The target is a protein from Alphaproteobacteria that contains a phosphomevalonate dehydratase small subunit-like domain. The site on it combines a helical surface with neighbouring loops, and the binder is a nanobody (VHH). All structures and binding effects here are computed predictions, not measurements.

Target sequence: MRWQGEVLCEGRAKGEVLRIDAPLSFWGGVDPATSRVVLAGHPQYGVLIKGKIVVLHELIGSSSSSAVLLELIYRDVSPLALILGQRDAILPMGVVVARQMGWSTPPVLLVPDPQFASGVVLSIDRDGGIST

Starting nanobody: EVQLVESGGGLVQAGGFLRLSCELRGSTLSKYYMAWFRQAPGKEREFVAGMMILPYYAEFVKGRFTISRDNAKSTVYLQMSSLKPEDTAIYFCARGESPGPKFSPETFDYWGRGTQVTVSS

Predicted starting complex, target first:
């Protein structure tokens, strides 16, 4: 099966989906040192995001979320890729800054109402093509 | 032995300025989260500002404070401006390997003794 995302940050990735349906802000919700969900009461509390194609169905806006993502990238514990269900300018900015620093960065795609389930393996190419 | 030594506190009029310093002795700043917390009488410690690579601020800061670091001097600074009476507190410097959710005090393992900041109206 194939899908097309809007490229916010280009790149290639292949890996397992971690789908997050409940609202999560990277500021307060993800610990940049451990790469785990740390929002108490969240369905994915304690889950590791490193190496996953993270699908965020809903976003909570936060100006500090880009800094958290940047530090995840710096520590080499970032998601393998991000698929956002809603347009967001803040979270991709962490990737933009990381690229300016010369660090390896994940692709970020916009896919409105994404249907990918956790555990599915996806391939993402640079033009925003997504396949199984 | 790892030690954190705060300085720069004092009495200041509302609207005034202070610069707090925190010297880390017995270690380098690299790869650690450094943070400022504050505690007013009868209240719990609350996060003010922190950083490893990028600065993070509590919502109440609203651009009034700036955290910075000087790795060569092993020192972290908190530049405070537009000070208000409600900023009156003991300010603590802390170091941790992980900030937890929004720089939780529980994840910081080394603490300074604090420096008093008093803002008069």
């Amino acid at each position: 099966m194939r899908w097309q995302g809007e490229v916010l940050c280009e790149g290639r990735a292949k890996g397992e989906v971690l789908r997050i349906d409940a609202p999560l802000s990277f500021w307060g919700g993800v610990d940049p040192a451990t790469s785990r969900v740390v929002l108490a009461g969240h369905p994915q509390y304690g889950v590791l995001i490193k190496g996953k194609i993270v699908v965020l169905h809903e976003l909570i806006g936060s100006s500090s979320s880009s800094a958290v993502l940047l530090e995840l990238i710096y520590r080499d514990v970032s998601p393998l890729a991000l698929i956002l269900g809603q347009r967001d300018a803040i979270l991709p900015m962490g990737v933009v800054v990381a690229r300016q620093m010369g660090w390896s960065t994940p692709p970020v795609l916009l896919v409105p109402d994404p249907q990918f389930a956790s555990g599915v393996v996806l391939s993402i190419d640079r033009d925003g093509g997504i396949s199984t | 032995e790892v030690q954190l030594v705060e300085s720069g506190g004092g009495l200041v009029q509302a609207g005034g300025f202070l610069r707090l310093s925190c010297e880390l002795r017995g270690s380098t700043l690299s790869k650690y989260y450094m943070a400022w917390f504050r505690q007013a009488p009868g209240k719990e410690r609350e996060f003010v500002a922190g950083m490893m690579i990028l600065p993070y601020y509590a919502e109440f800061v609203k651009g009034r404070f700036t955290i910075s670091r000087d790795n060569a001097k092993s020192t972290v600074y908190l530049q405070m401006s537009s000070l208000k009476p409600e900023d009156t507190a003991i300010y603590f410097c802390a170091r941790g390997e992980s900030p937890g959710p929004k720089f939780s005090p529980e994840t910081f393992d080394y603490w300074g003794r604090g420096t008093q900041v008093t803002v008069s109206s």

Numbering is sequential along each chain and follows no antibody scheme. The target's helical surface presents Ala67, Leu70, Glu71, Tyr74 and Arg75 to the binder's CDR1 and CDR2. Its loops present Trp27, Gly28, Asp31, Pro32 and Val38, mainly to CDR3. We compare each mutant with the template, meaning the best design so far.

The first mutant carries L54F and P101A. In CDR2, Leu54 rests against target Ala67 and Leu70 and makes a backbone hydrogen bond to Glu71; in CDR3, Pro101 touches target Val38. Against the starting design, predicted binding is judged better, and this mutant becomes the template. Phe54 contacts target Leu70, Glu71 and Trp103, while Ala101 only grazes Gly28 and Val38. The ring's longer reach may help, but we cannot separate the two mutations.

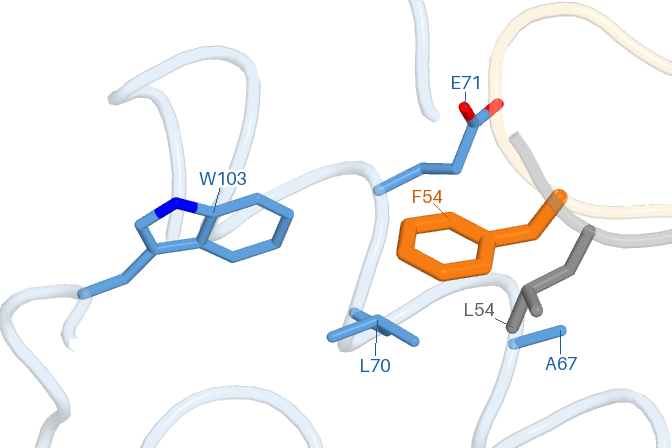
L54F beside target Ala67, Leu70, Glu71 and Trp103, with the old side chain gray, the new one orange and target residues blue. Throughout, dashed lines are the polar contacts of just the one model drawn; only those that persist from model to model count as bonds in the text.

Next come Y56S and P99R. Tyr56 in CDR2 lies against target Trp27, Ala67, Val68 and Glu71, hydrogen bonding to Glu71 and the Ala67 backbone. Pro99 in CDR3 touches target Asp31 and Pro32. Relative to the template, predicted affinity decreases sharply. No reliable bound arrangement emerges. Serine may be too small to replace the ring, or arginine may fit poorly.

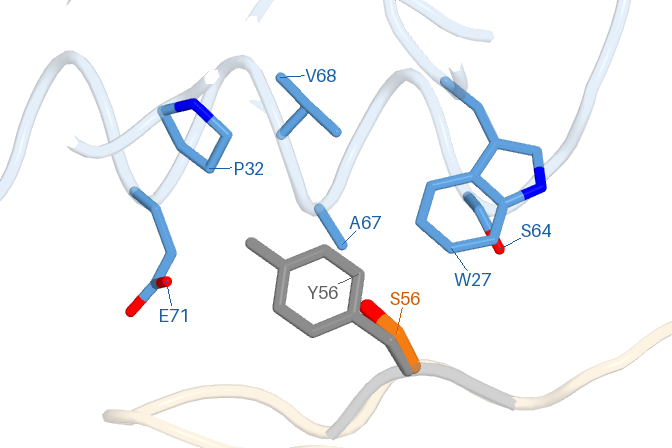
Y56S, laid onto the template's pose, near target Trp27, Ala67, Val68 and Glu71.

Consider M52D with K102S. Met52 in CDR2 contacts target Glu71, Tyr74 and Arg75, and Lys102 in CDR3 lies along target Trp27 and Gly28. The computed outcome is a large loss of engagement, with no dependable model of the complex. Aspartate would bring negative charge near Glu71 and serine would offer Trp27 little surface, so either could be responsible.

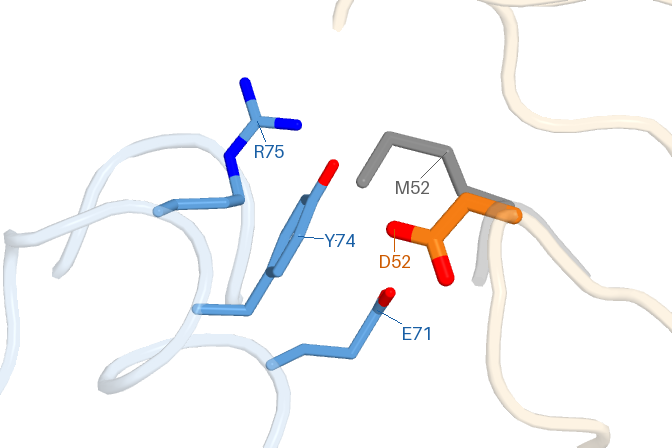
M52D, laid onto the template's pose, near target Glu71, Tyr74 and Arg75.

Now Y56S is paired with G100P. Tyr56 spans target Trp27 and the helix, while Gly100 in CDR3 makes a backbone hydrogen bond to target Asp31. The bottom line is much poorer predicted binding. The nanobody cannot be placed with confidence. Proline has no amide hydrogen to donate, which may compound the removal of the tyrosine ring.

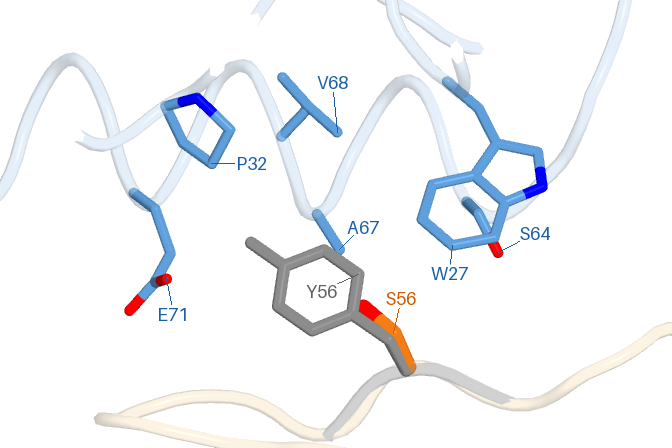
Y56S in this mutant, superposed on the template's pose, with target Trp27, Ala67 and Glu71.

P99D, on its own, replaces the proline beside target Asp31 and Pro32. When evaluated, it hurts predicted binding severely. There is no trustworthy pose to inspect, but repulsion between the new carboxylate and Asp31 is a reasonable inference.

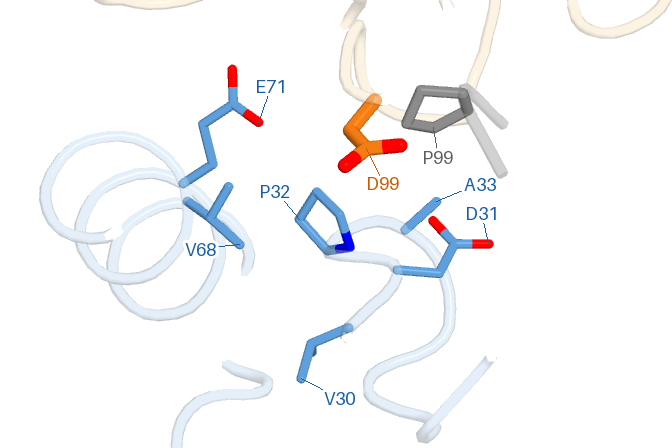
P99D near target Asp31, Pro32, Ala33 and Glu71.

The next mutant combines Y33M and P99G. Tyr33 in CDR1 touches target Ala33 and Glu71 and hydrogen bonds to the latter; Pro99 meets target Asp31 and Pro32. Compared with the template, modelled binding is judged far worse. Met33 makes no lasting contact, and Gly99 merely brushes Asp31. Binder Ala101 now meets target Val38, but Tyr56 loses its packing against Glu71. Losing the tyrosine's hydrogen bond and loosening CDR3 may both contribute.

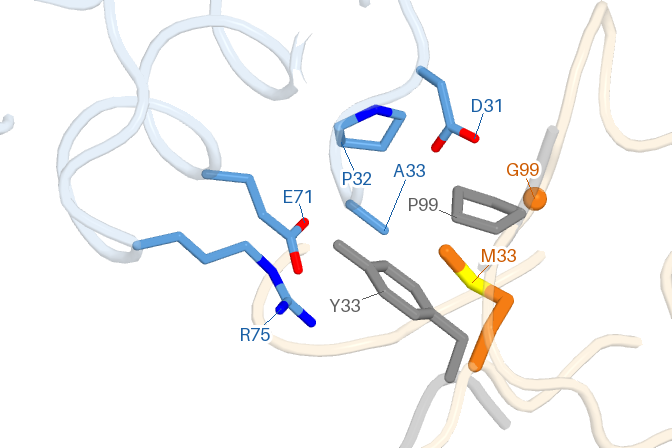
Y33M and P99G with target Asp31, Pro32, Ala33, Glu71 and Arg75.

Y56L and Y57M change neighbours in CDR2. Tyr56 has its packing and hydrogen bonds around target Ala67 and Glu71, whereas Tyr57 hardly reaches target Trp27. Predicted affinity is roughly maintained, and the template stays. Leu56 still contacts Trp27 and Ala67, and Met57 has no steady partner. Elsewhere, binder Tyr33 gains a hydrogen bond to target Arg75 and Ile53 meets Glu71, while Met52 loses Arg75 and Phe54 loses its packing on Glu71 and Trp103. Apparently the hydrogen bonds at position 56 can be spared here, perhaps because hydrophobic packing survives.

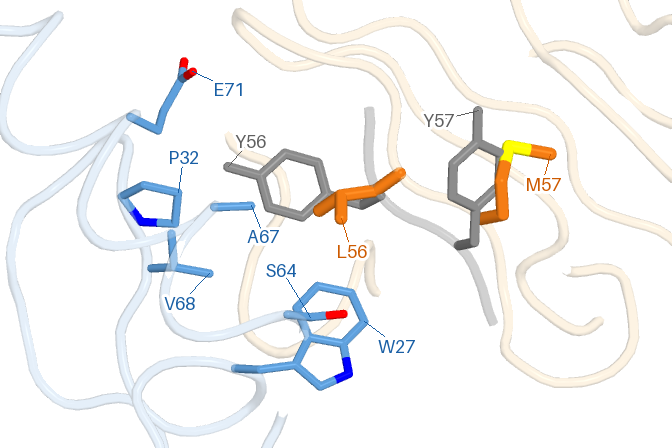
Y56L and Y57M near target Trp27, Ala67, Val68 and Glu71.

Y33W and Y56V replace both binder tyrosines that hydrogen bond to target Glu71. For engagement of the target, the predicted outcome is a heavy loss. No convincing complex is found. Both hydroxyls are gone, and the bulky tryptophan or the short valine may also pack badly.

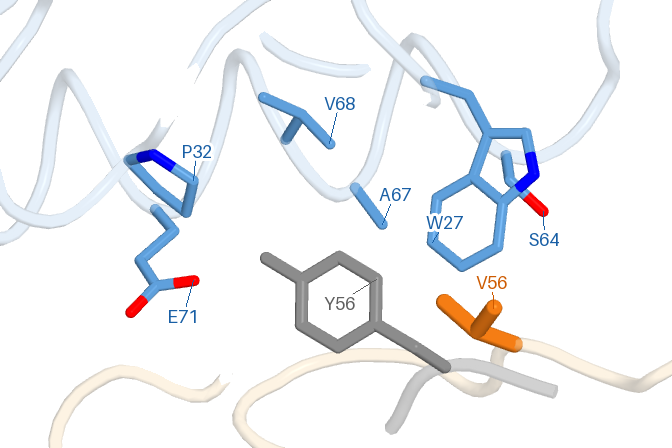
Y56V near target Trp27, Ala67, Val68 and Glu71.

In CDR3, P99Y alters the contact with target Asp31 and Pro32, and K102L the contact with Trp27 and Gly28. In short, expected binding is far poorer. The pose is too uncertain for contacts to explain this. Tyrosine may crowd the target loop, or leucine may be a poor substitute for the long, charged lysine.

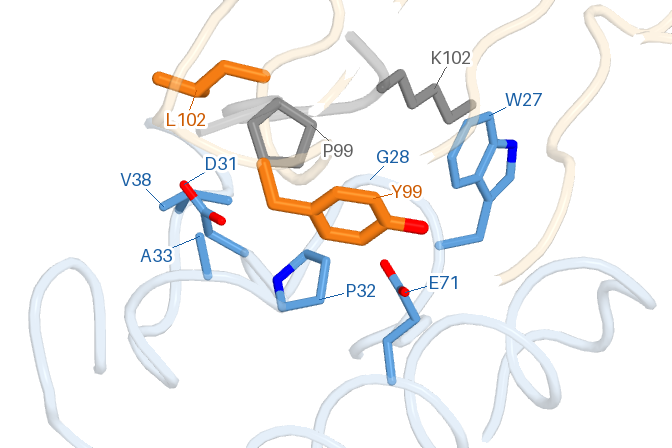
P99Y and K102L, laid onto the template's pose, with target Trp27, Gly28, Asp31 and Pro32.

K102G alone removes the side chain lying along target Trp27 and Gly28. The mutation greatly hurts computed binding. Gly102 scarcely touches either residue, and binder Gly100 loses its backbone hydrogen bond to target Asp31. Lysine's methylene groups can pack against an aromatic ring, and here that contact probably helps hold CDR3 in position as well.

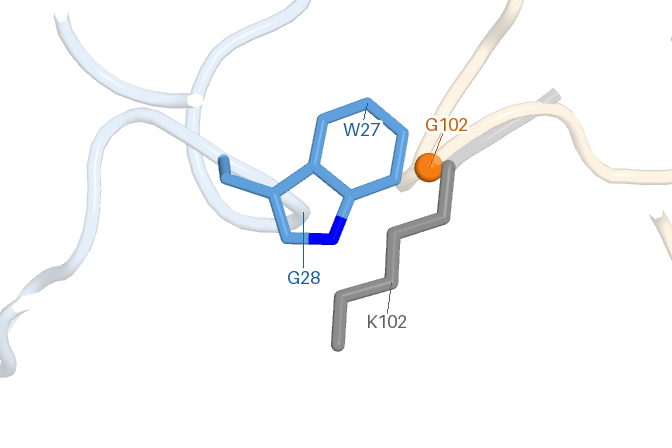
K102G beside target Trp27 and Gly28.

Take I53L together with P99I. Ile53 in CDR2 touches target Tyr74 and bonds through its backbone to Glu71; Pro99 sits against target Asp31 and Pro32. Predicted binding is judged better than the template's, and both mutations are carried forward. Leu53 keeps the old contacts and adds packing on Glu71. Ile99 still touches Pro32 and makes a backbone hydrogen bond to Asp31, using an amide hydrogen that proline lacks.

The neighbours adjust too. Binder Tyr33 packs against and bonds to target Arg75, and Phe54 gains a backbone bond to Glu71. Meanwhile Met52 loses target Arg75, Phe54 loses Trp103, and Ser98 loses its hydrogen bond to Asp31. The new backbone bonds plausibly help, though neither mutation is tested alone.

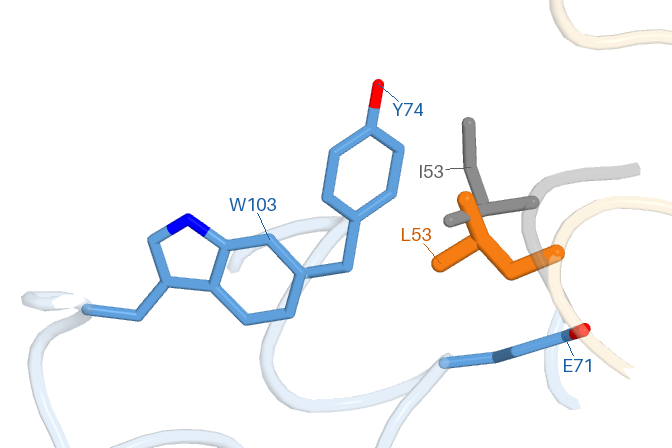
I53L beside target Glu71, Tyr74 and Trp103.

On this template, G100P and K102G change the glycine bonded to target Asp31 and the lysine against Trp27 and Gly28. Expected affinity decreases steeply, and no reliable pose is obtained. This agrees with K102G alone on the earlier template, so the proline's own share is unknown.

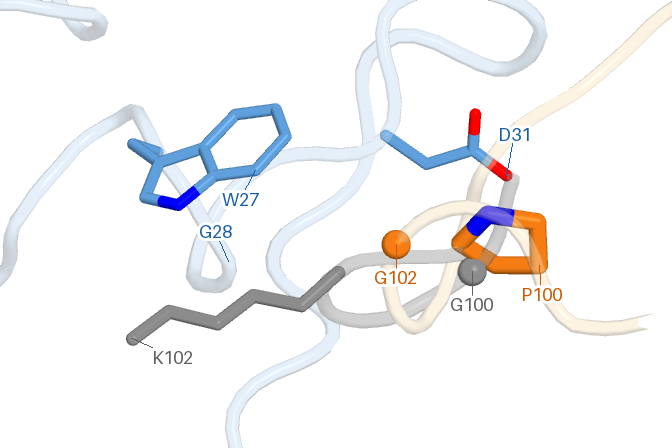
G100P and K102G with target Trp27, Gly28 and Asp31.

S98A removes a hydroxyl from CDR3, where Ser98 now only skims target Asp31 and Ala33. The predicted outcome is a large loss of binding, with no well-defined complex. Such slight contacts do not explain it. The hydroxyl might support the shape of the binder's own loop.

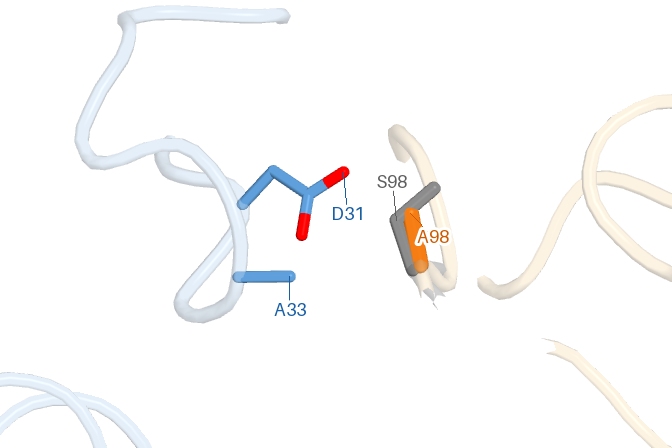
S98A, laid onto the template's pose, near target Asp31 and Ala33.

M52F changes a CDR2 methionine that, in the current template, packs only against target Tyr74. The bottom line is improved predicted binding, and the mutant becomes the template. Phe52 contacts target Glu71, Tyr74 and Arg75. Binder Lys31 gains a backbone hydrogen bond to Arg75, while Tyr33 loses its own bond there and touches target Pro32. A broad, rigid ring probably covers this stretch of helix better than flexible methionine.

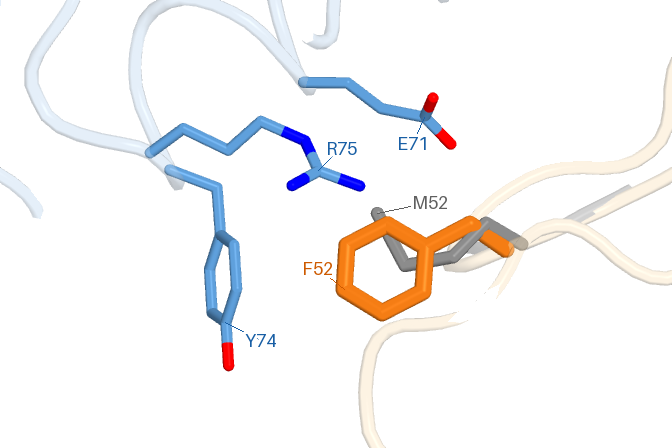
M52F beside target Glu71, Tyr74 and Arg75.

Now combine L53F and I99V. Leu53 packs against target Glu71 and Tyr74, and Ile99 against Pro32; their backbones bond to Glu71 and Asp31, respectively. The pair hurts modelled binding badly. Both backbone bonds persist, Val99 still touches Pro32, and Phe53 trades packing on Glu71 for target Trp103. Binder Tyr33 gains target Ala33, but it and Lys31 both lose Arg75. The larger ring may shift CDR1 away from that arginine, although the contacts only partly account for so large a loss.

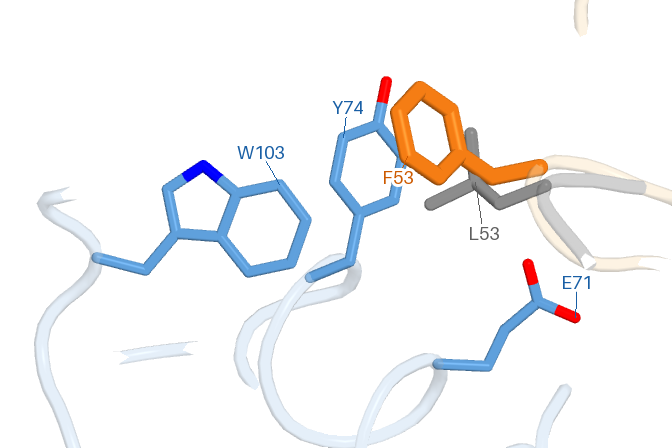
L53F beside target Glu71, Tyr74 and Trp103.

The best design overall carries M52F, I53L, L54F, P99I and P101A. It is predicted to bind far better than the starting nanobody, and its interface is modelled with confidence.

Final sequence: EVQLVESGGGLVQAGGFLRLSCELRGSTLSKYYMAWFRQAPGKEREFVAGMFLFPYYAEFVKGRFTISRDNAKSTVYLQMSSLKPEDTAIYFCARGESIGAKFSPETFDYWGRGTQVTVSS

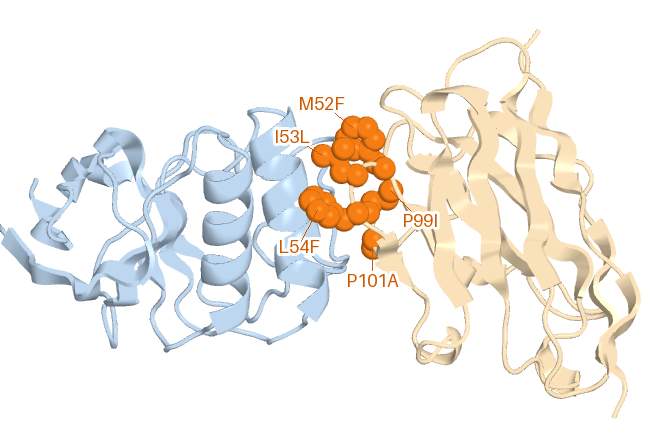
The final complex, with the target pale blue, the binder pale orange and side chains that differ from the start as orange spheres.

What does this target want from a binder? Along the helix, the predictions favor hydrophobic side chains in CDR2: Phe52 and Leu53 against target Tyr74, and Phe54 against Ala67 and Leu70. Target Glu71 is the polar centre, accepting hydrogen bonds from binder Tyr33, Tyr56 and the backbone at positions 53 and 54. Tyrosine is the safest choice at binder position 33, while position 56 tolerates leucine, at least alongside Y57M.

At the target's loops, the predictions favor Ile99 and Gly100 in CDR3, offering backbone hydrogen bonds to target Asp31, with Lys102 and the unvaried Phe103 against target Trp27. Single mutations argue for keeping Ser98 and against aspartate at 99 or glycine at 102. Paired mutations warn, less directly, against aspartate at 52, phenylalanine at 53, serine or valine at 56, and proline at 100.